Engineer: A glutamate sits at the heart of the site on this target, an acylphosphatase from Gammaproteobacteria, and a 66-residue minibinder lies across it.

The target sequence is: MSAACFKAWVYGRVQGVGFRYSTRAEARALDVLGYARNLEDGSVEVLAWGEAEKVEALIAWLKAGGPRSARVDSVRVEPHQPSSPPRGFTTG

The starting binder is: EGVRLLADVEVDRGRYRIRLYELADGRRYVVLFEIRGGRPYFVAVYPARSEEEARRILEAVRRKLQ

Computed backbone of the complex, before any changes:
């Protein structure tokens, strides 16, 4: 069992459509920590931390289109090394 | 619990890795990673409707990389 962390930027019609709340629900169901945060350019930044397979499944869900209420046009993903584990999964 | 890893395959001497995930609700994803500097980078994600379809996708991706 190993921990992983990725940061993802989700582009498309992803703000104001319940995307962050759906991402939090998906993350919590997978026991993934982090956040989903609206950025000024209209994208959503997602930080995902947890067991590697669970984090990878969350990112796969985003790249496969996320929730039906959103239109995900692209997802940029990078491995990440946070200074400390997040305490939960938040929205901002 | 929540996620099972049904397959985990290295390709091209570890330059690529293909994983097949099954979620508790039955969703399945085949994910192709490229390994750069020891770190996984997502290359592609393929949803699948069954384990049989997922394994066909995995083999097709593996074959393209050989």
């Amino acid at each position: 069992m190993s921990a992983a962390c990725f940061k993802a930027w989700v582009y498309g019609r992803v703000q104001g459509v319940g995307f962050r709340y759906s991402t939090r629900a998906e993350a919590r169901a997978l026991d993934v920590l982090g956040y989903a945060r609206n950025l000024e350019d209209g994208s959503v930044e997602v930080l995902a931390w947890g067991e590697a397979e669970k984090v990878e499944a969350l990112i796969a869900w985003l790249k496969a289109g996320g929730p039906r209420s959103a239109r995900v046009d692209s997802v940029r993903v990078e491995p990440h090394q946070p200074s400390s584990p997040p305490r939960g999964f938040t929205t901002g | 619990e929540g996620v099972r890893l049904l397959a985990d395959v290295e390709v091209d001497r570890g330059r690529y890795r293909i994983r097949l995930y099954e979620l508790a609700d039955g969703r399945r994803y085949v994910v192709l990673f490229e390994i750069r500097g020891g770190r996984p980078y997502f290359v592609a994600v393929y949803p699948a409707r069954s384990e049989e379809e997922a394994r066909r996708i995995l083999e097709a991706v593996r074959r393209k990389l050989q």

How do they meet?

Analyst: The binder's strands cover the target helix carrying that glutamate, Glu56, and reach Phe6, Val77 and Pro79 on the target's strands. All structures and binding changes here are computational predictions rather than observations. Each mutant is compared with the parent sequence, meaning the best design so far.

Engineer: What happens with binder Phe42 to Gln?

Analyst: It gives a large predicted loss. From the fourth strand, Phe42 nestles against target Phe6, Glu56, Ile59, Lys63 and Val77, whereas the mutant has no reliable bound arrangement. A polar amide probably cannot replace a ring in this mostly hydrophobic patch.

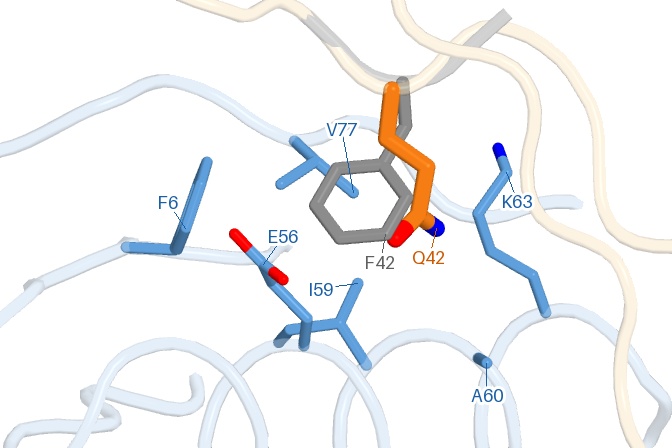
Binder Phe42 to Gln is overlaid on the parent pose, with the old side chain gray, the new one orange, and target Phe6, Glu56, Ile59, Ala60, Lys63 and Val77 blue. The close-ups each come from a single predicted structure, whose polar contacts are dashed; the description keeps to bonds found in a majority of the models.

Engineer: And Pro40 to Val, on the same binder strand?

Analyst: The predicted loss is large. Proline rests against target Phe6, and with valine the binder's placement becomes uncertain. Both are nonpolar, so proline's compact ring or its constraint on the backbone may be what matters.

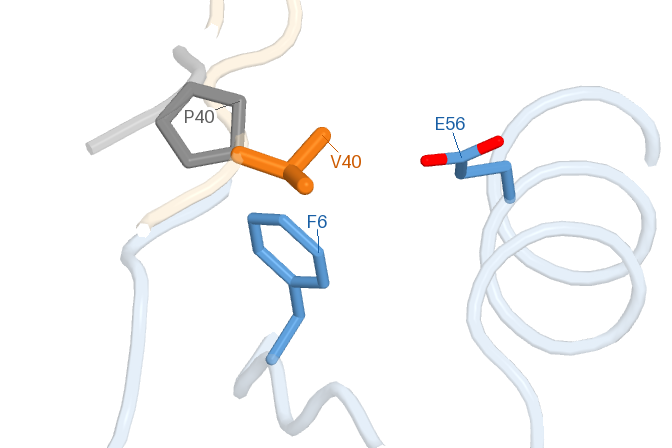
Binder Pro40 to Val is shown with target Phe6 and Glu56.

Engineer: How does binder Arg19 to Asp fare?

Analyst: That mutant shows a large predicted loss. Arg19, on the second strand, forms a salt bridge with target Glu56, and no convincing complex emerges with aspartate. The edit presumably trades attraction for repulsion beside an acidic stretch of helix.

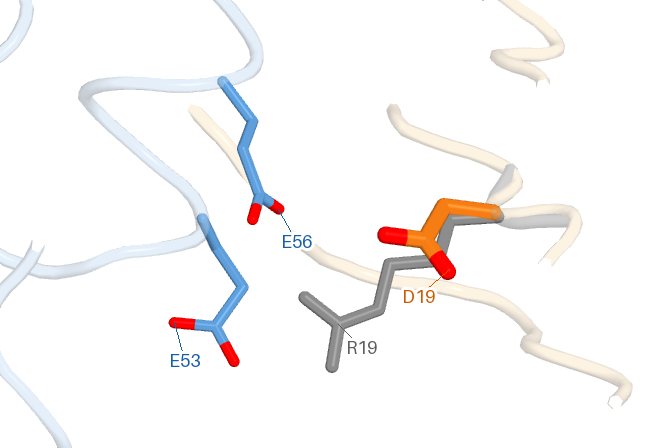
Binder Arg19 to Asp is overlaid on the parent pose near target Glu53 and Glu56.

Engineer: What about Val45 to Glu, on the binder's fourth strand?

Analyst: A large loss is predicted. Valine lies against target Ala60 and Lys63, while the mutant finds no dependable position. Although glutamate could in principle pair with lysine, burying its charge against the helix likely costs more.

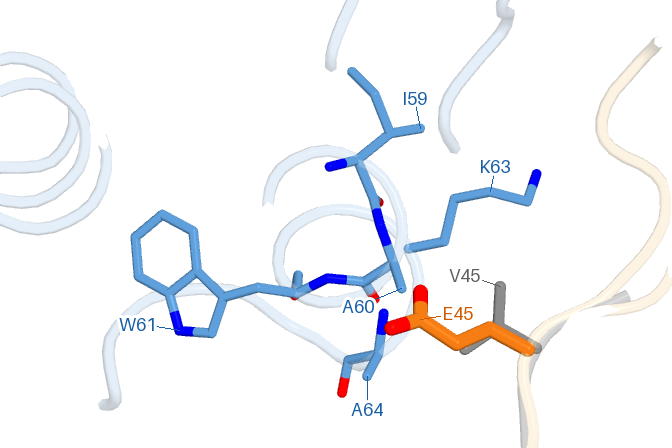
Binder Val45 to Glu is overlaid on the parent pose beside target Ala60, Lys63 and their neighbours.

Engineer: What does binder Pro40 to Leu do?

Analyst: It brings a large predicted loss. Proline's contact with target Phe6 again gives way to an uncertain pose. Neither valine nor leucine substitutes, which suggests a need for proline's particular geometry.

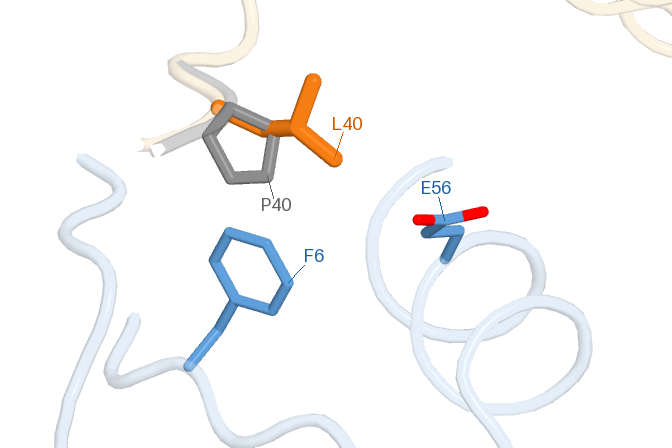
Binder Pro40 to Leu appears beside target Phe6 and Glu56.

Engineer: And Glu1 to Ser, in the loop at the binder's amino terminus?

Analyst: This is a predicted gain, and the mutant becomes the parent sequence. Glutamate only grazes target Lys54, and serine lightly brushes Ala29, Asp31 and Lys54. Such faint contacts explain little, though removing a negative charge near target Asp31 may help.

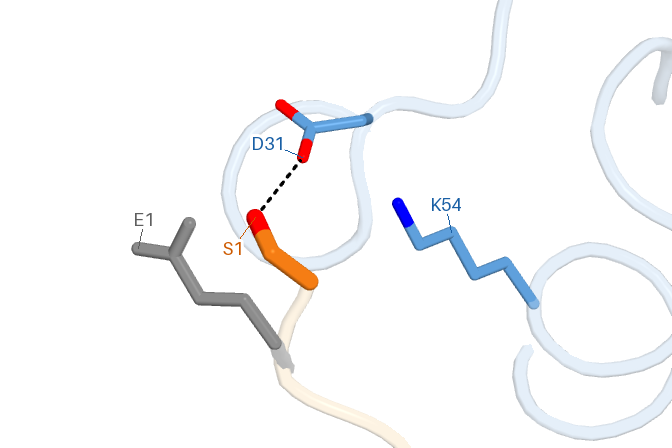
Binder Glu1 to Ser is shown with target Asp31 and Lys54.

Engineer: What comes of Ser1 to Trp at that position?

Analyst: A predicted loss, so serine stays. Tryptophan settles against target Ala29 and Leu30, where serine hardly reaches the surface. The contacts don't account for the result, but they show that touching more of the target need not improve a design.

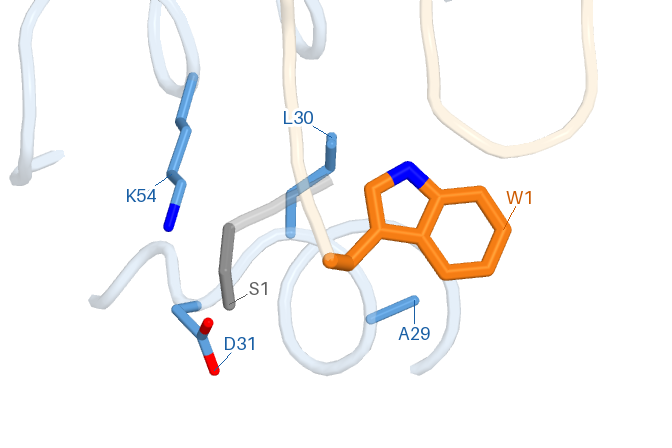
Binder Ser1 to Trp appears with target Ala29, Leu30, Asp31 and Lys54.

Engineer: How about Arg27 to Ala, on the binder's third strand?

Analyst: The edit causes a large predicted loss. Arginine makes a salt bridge to target Glu26, and with alanine the binder cannot be placed reliably. That charge pair probably helps fix its orientation.

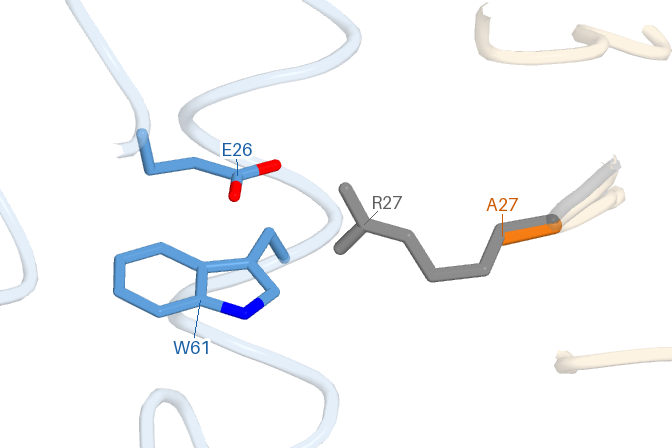
Binder Arg27 to Ala is overlaid on the parent pose near target Glu26 and Trp61.

Engineer: What is the result of binder Phe42 to Tyr?

Analyst: It is a large predicted loss. Tyrosine keeps the contacts with target Phe6, Ile59, Lys63 and Val77, but exchanges packing against Glu56 for a hydrogen bond to its backbone. That bond may not repay the cost of stripping water from the hydroxyl and fitting it into a snug, nonpolar space.

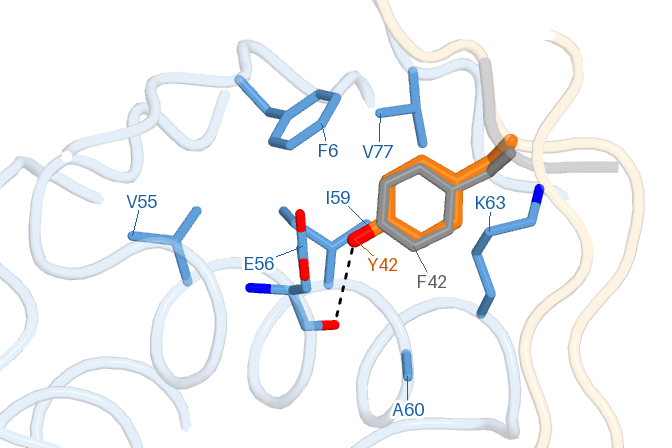
Binder Phe42 to Tyr is shown among target residues including Phe6, Glu56, Ile59, Lys63 and Val77.

Engineer: And Pro47 to Trp, further along that binder strand?

Analyst: Here the predicted loss is large. Proline only skims target Ala64, yet the mutant has no well-defined pose. So light a contact hardly explains this; tryptophan may be too bulky, or proline may help shape the strand.

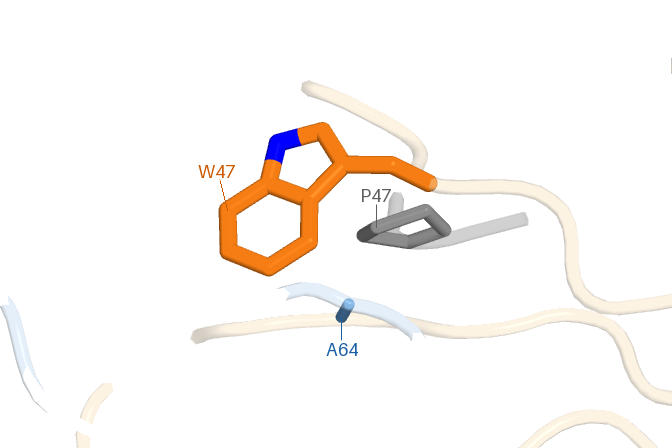
Binder Pro47 to Trp appears beside target Ala64.

Engineer: Where does binder Phe33 to His come out?

Analyst: At a large predicted loss. Both rings lean on target Glu56 from the third strand, so the contacts offer no clear reason. The smaller, more polar histidine may cover that side chain less well or give less support to neighbouring binder residues.

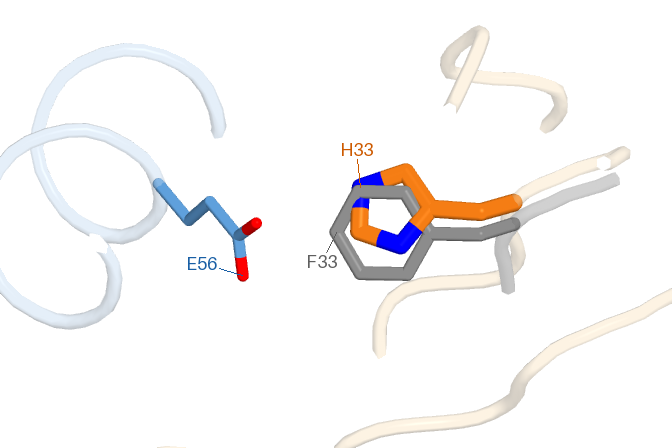
Binder Phe33 to His is shown with target Glu56.

Engineer: What about Arg39 to Leu, on the binder's fourth strand?

Analyst: That yields a predicted gain, and Leu39 joins Ser1 in the parent sequence. Old and new side chains both lie against target Pro79. Proline's ring offers arginine no charged partner, so leucine is plausibly the better match.

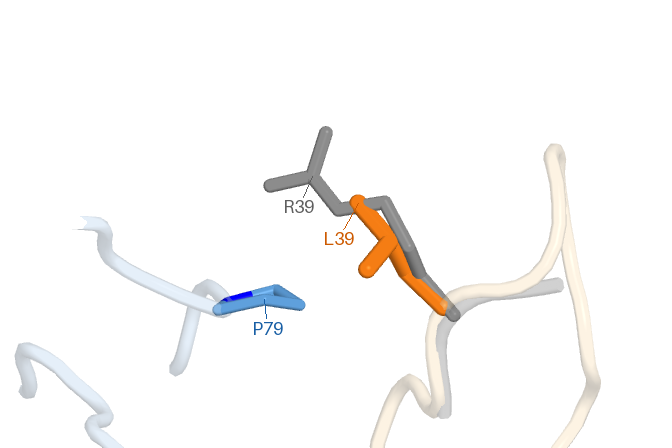
Binder Arg39 to Leu appears next to target Pro79.

Engineer: How does Tyr21 to Leu do, on the binder's second strand?

Analyst: A gain is predicted, and the edit is carried forward. Tyrosine contacts target Glu53 and Glu56 and hydrogen-bonds to the latter. Leucine gives up that bond, stays against both residues and also reaches target Ala57. Meanwhile, binder Arg19 adds a salt bridge to Glu53 and packing against Glu56, and binder Ser1 forms a backbone-to-backbone hydrogen bond with target Ala29. The smaller side chain seems to let the binder seat more closely.

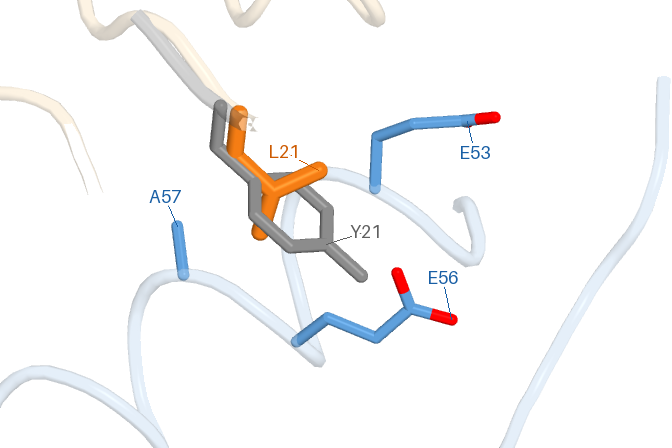
Binder Tyr21 to Leu is shown with target Glu53, Glu56 and Ala57.

Engineer: And Tyr29 to Phe, on the binder's third strand?

Analyst: Predicted binding is essentially unchanged, and the parent sequence keeps tyrosine. Either ring sits against target Ala60 and Trp61, suggesting that the hydroxyl adds little. Binder Ser1 loses its backbone bond to target Ala29 at no evident cost.

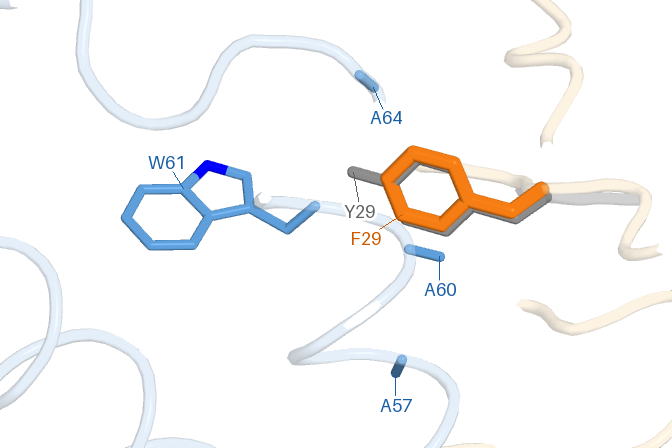
Binder Tyr29 to Phe appears with target Ala57, Ala60, Trp61 and Ala64.

Engineer: What follows from binder Leu21 to Phe?

Analyst: A large predicted loss. Phenylalanine retains target Glu53 and Glu56 but misses Ala57. Binder Arg19 loses its bridge to Glu53 and its packing against Glu56, and binder Ser1 loses its backbone bond, although binder Tyr29 picks up target Ala64. A ring here probably prevents the closer seating, and this one also lacks tyrosine's hydrogen bond.

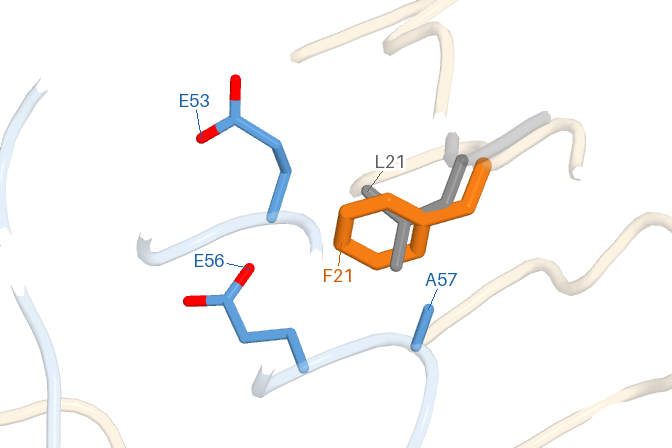
Binder Leu21 to Phe is shown beside target Glu53, Glu56 and Ala57.

Engineer: How about binder Arg19 to Met?

Analyst: The mutant suffers a large predicted loss. In the parent sequence, arginine bridges target Glu53 and Glu56, and with methionine no trustworthy pose remains. Together with the aspartate mutant, this suggests that the position needs positive charge as well as reach.

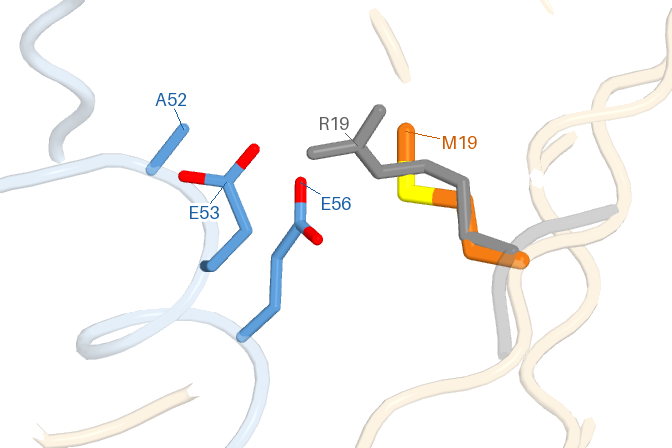
Binder Arg19 to Met is overlaid on the parent pose near target Ala52, Glu53 and Glu56.

Engineer: What does Val3 to Arg do, on the binder's first strand?

Analyst: It leads to a large predicted loss. Valine tucks against target Glu53, Lys54 and Ala57. Arginine makes no consistent contact with the target, and binder Ser1's bond to target Ala29 disappears. A long, charged side chain probably cannot fit where valine does.

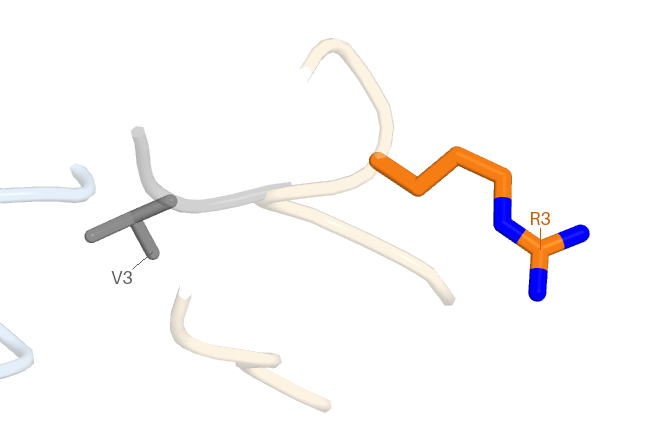
Binder Val3 to Arg is shown with the parent binder overlaid on the mutant's pose.

Engineer: And binder Leu39 to Phe?

Analyst: There is no appreciable predicted change, so leucine remains. Both side chains rest on target Pro79. Given leucine's advantage over arginine, this spot appears to prefer a nonpolar partner while tolerating different shapes.

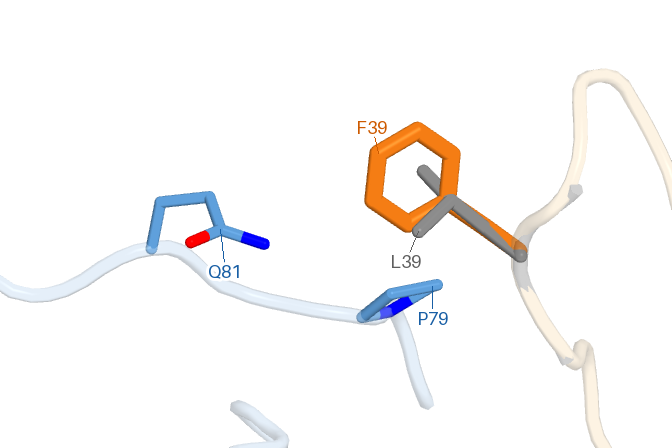
Binder Leu39 to Phe appears with target Pro79 and Gln81.

Engineer: What happens with binder Phe42 to Gly?

Analyst: The prediction is a large loss. Glycine removes the ring lying between target Phe6, Val77 and the helix, and the binder's position becomes uncertain. With the glutamine and tyrosine mutants, this points to a space that needs filling with an entirely nonpolar side chain.

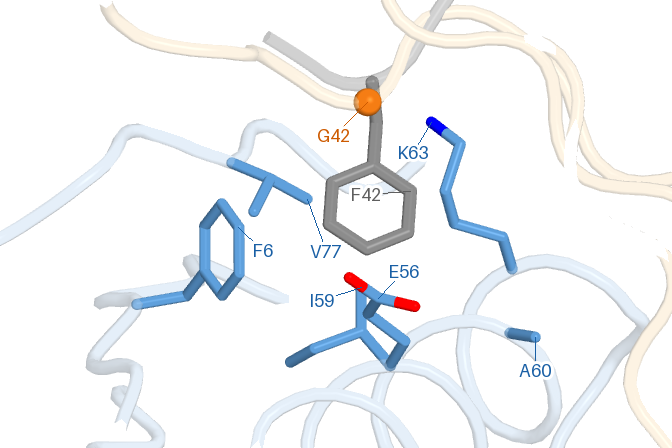
Binder Phe42 to Gly is overlaid on the parent pose among target Phe6, Glu56, Ile59, Ala60, Lys63 and Val77.

Engineer: Which design ranks highest overall?

Analyst: The one carrying Glu1 to Ser, Arg39 to Leu and Tyr21 to Leu. It shows a large predicted gain over the start, and its interface is modelled with confidence.

Its sequence is: SGVRLLADVEVDRGRYRIRLLELADGRRYVVLFEIRGGLPYFVAVYPARSEEEARRILEAVRRKLQ

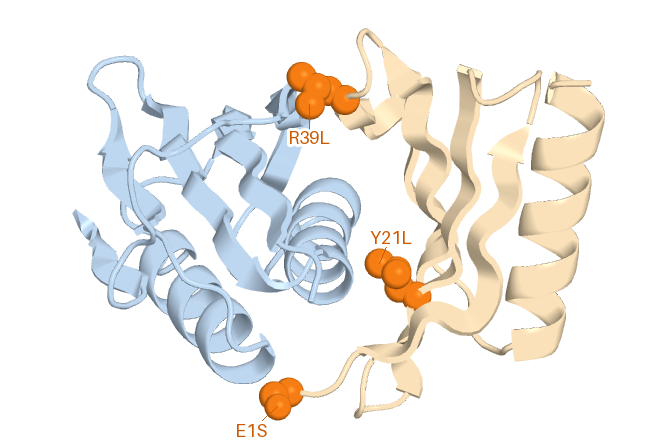
The whole final complex shows the target in pale blue and the binder in pale orange, with side chains that differ from the start as orange spheres.

Engineer: So what does this target want from a binder?

Analyst: The predictions favor close nonpolar packing supported by salt bridges. On the binder, that means Phe42 in the patch around target Phe6, Ile59 and Val77, with Pro40 alongside. Binder Arg19 pairs with target Glu53 and Glu56, and binder Arg27 with target Glu26.

Along the target helix, they favor compact aliphatic side chains at binder Val3, Leu21 and Val45, phenylalanine at 33, and tyrosine or phenylalanine at 29. Leucine or phenylalanine at binder position 39 suits target Pro79, and serine is preferred at binder position 1.

They weigh against polar groups or an empty space at binder position 42, histidine at 33, charged side chains at 3 or 45, and aromatic rings at 1 or 21. They also favor leaving the binder's prolines at 40 and 47 and both bridging arginines in place.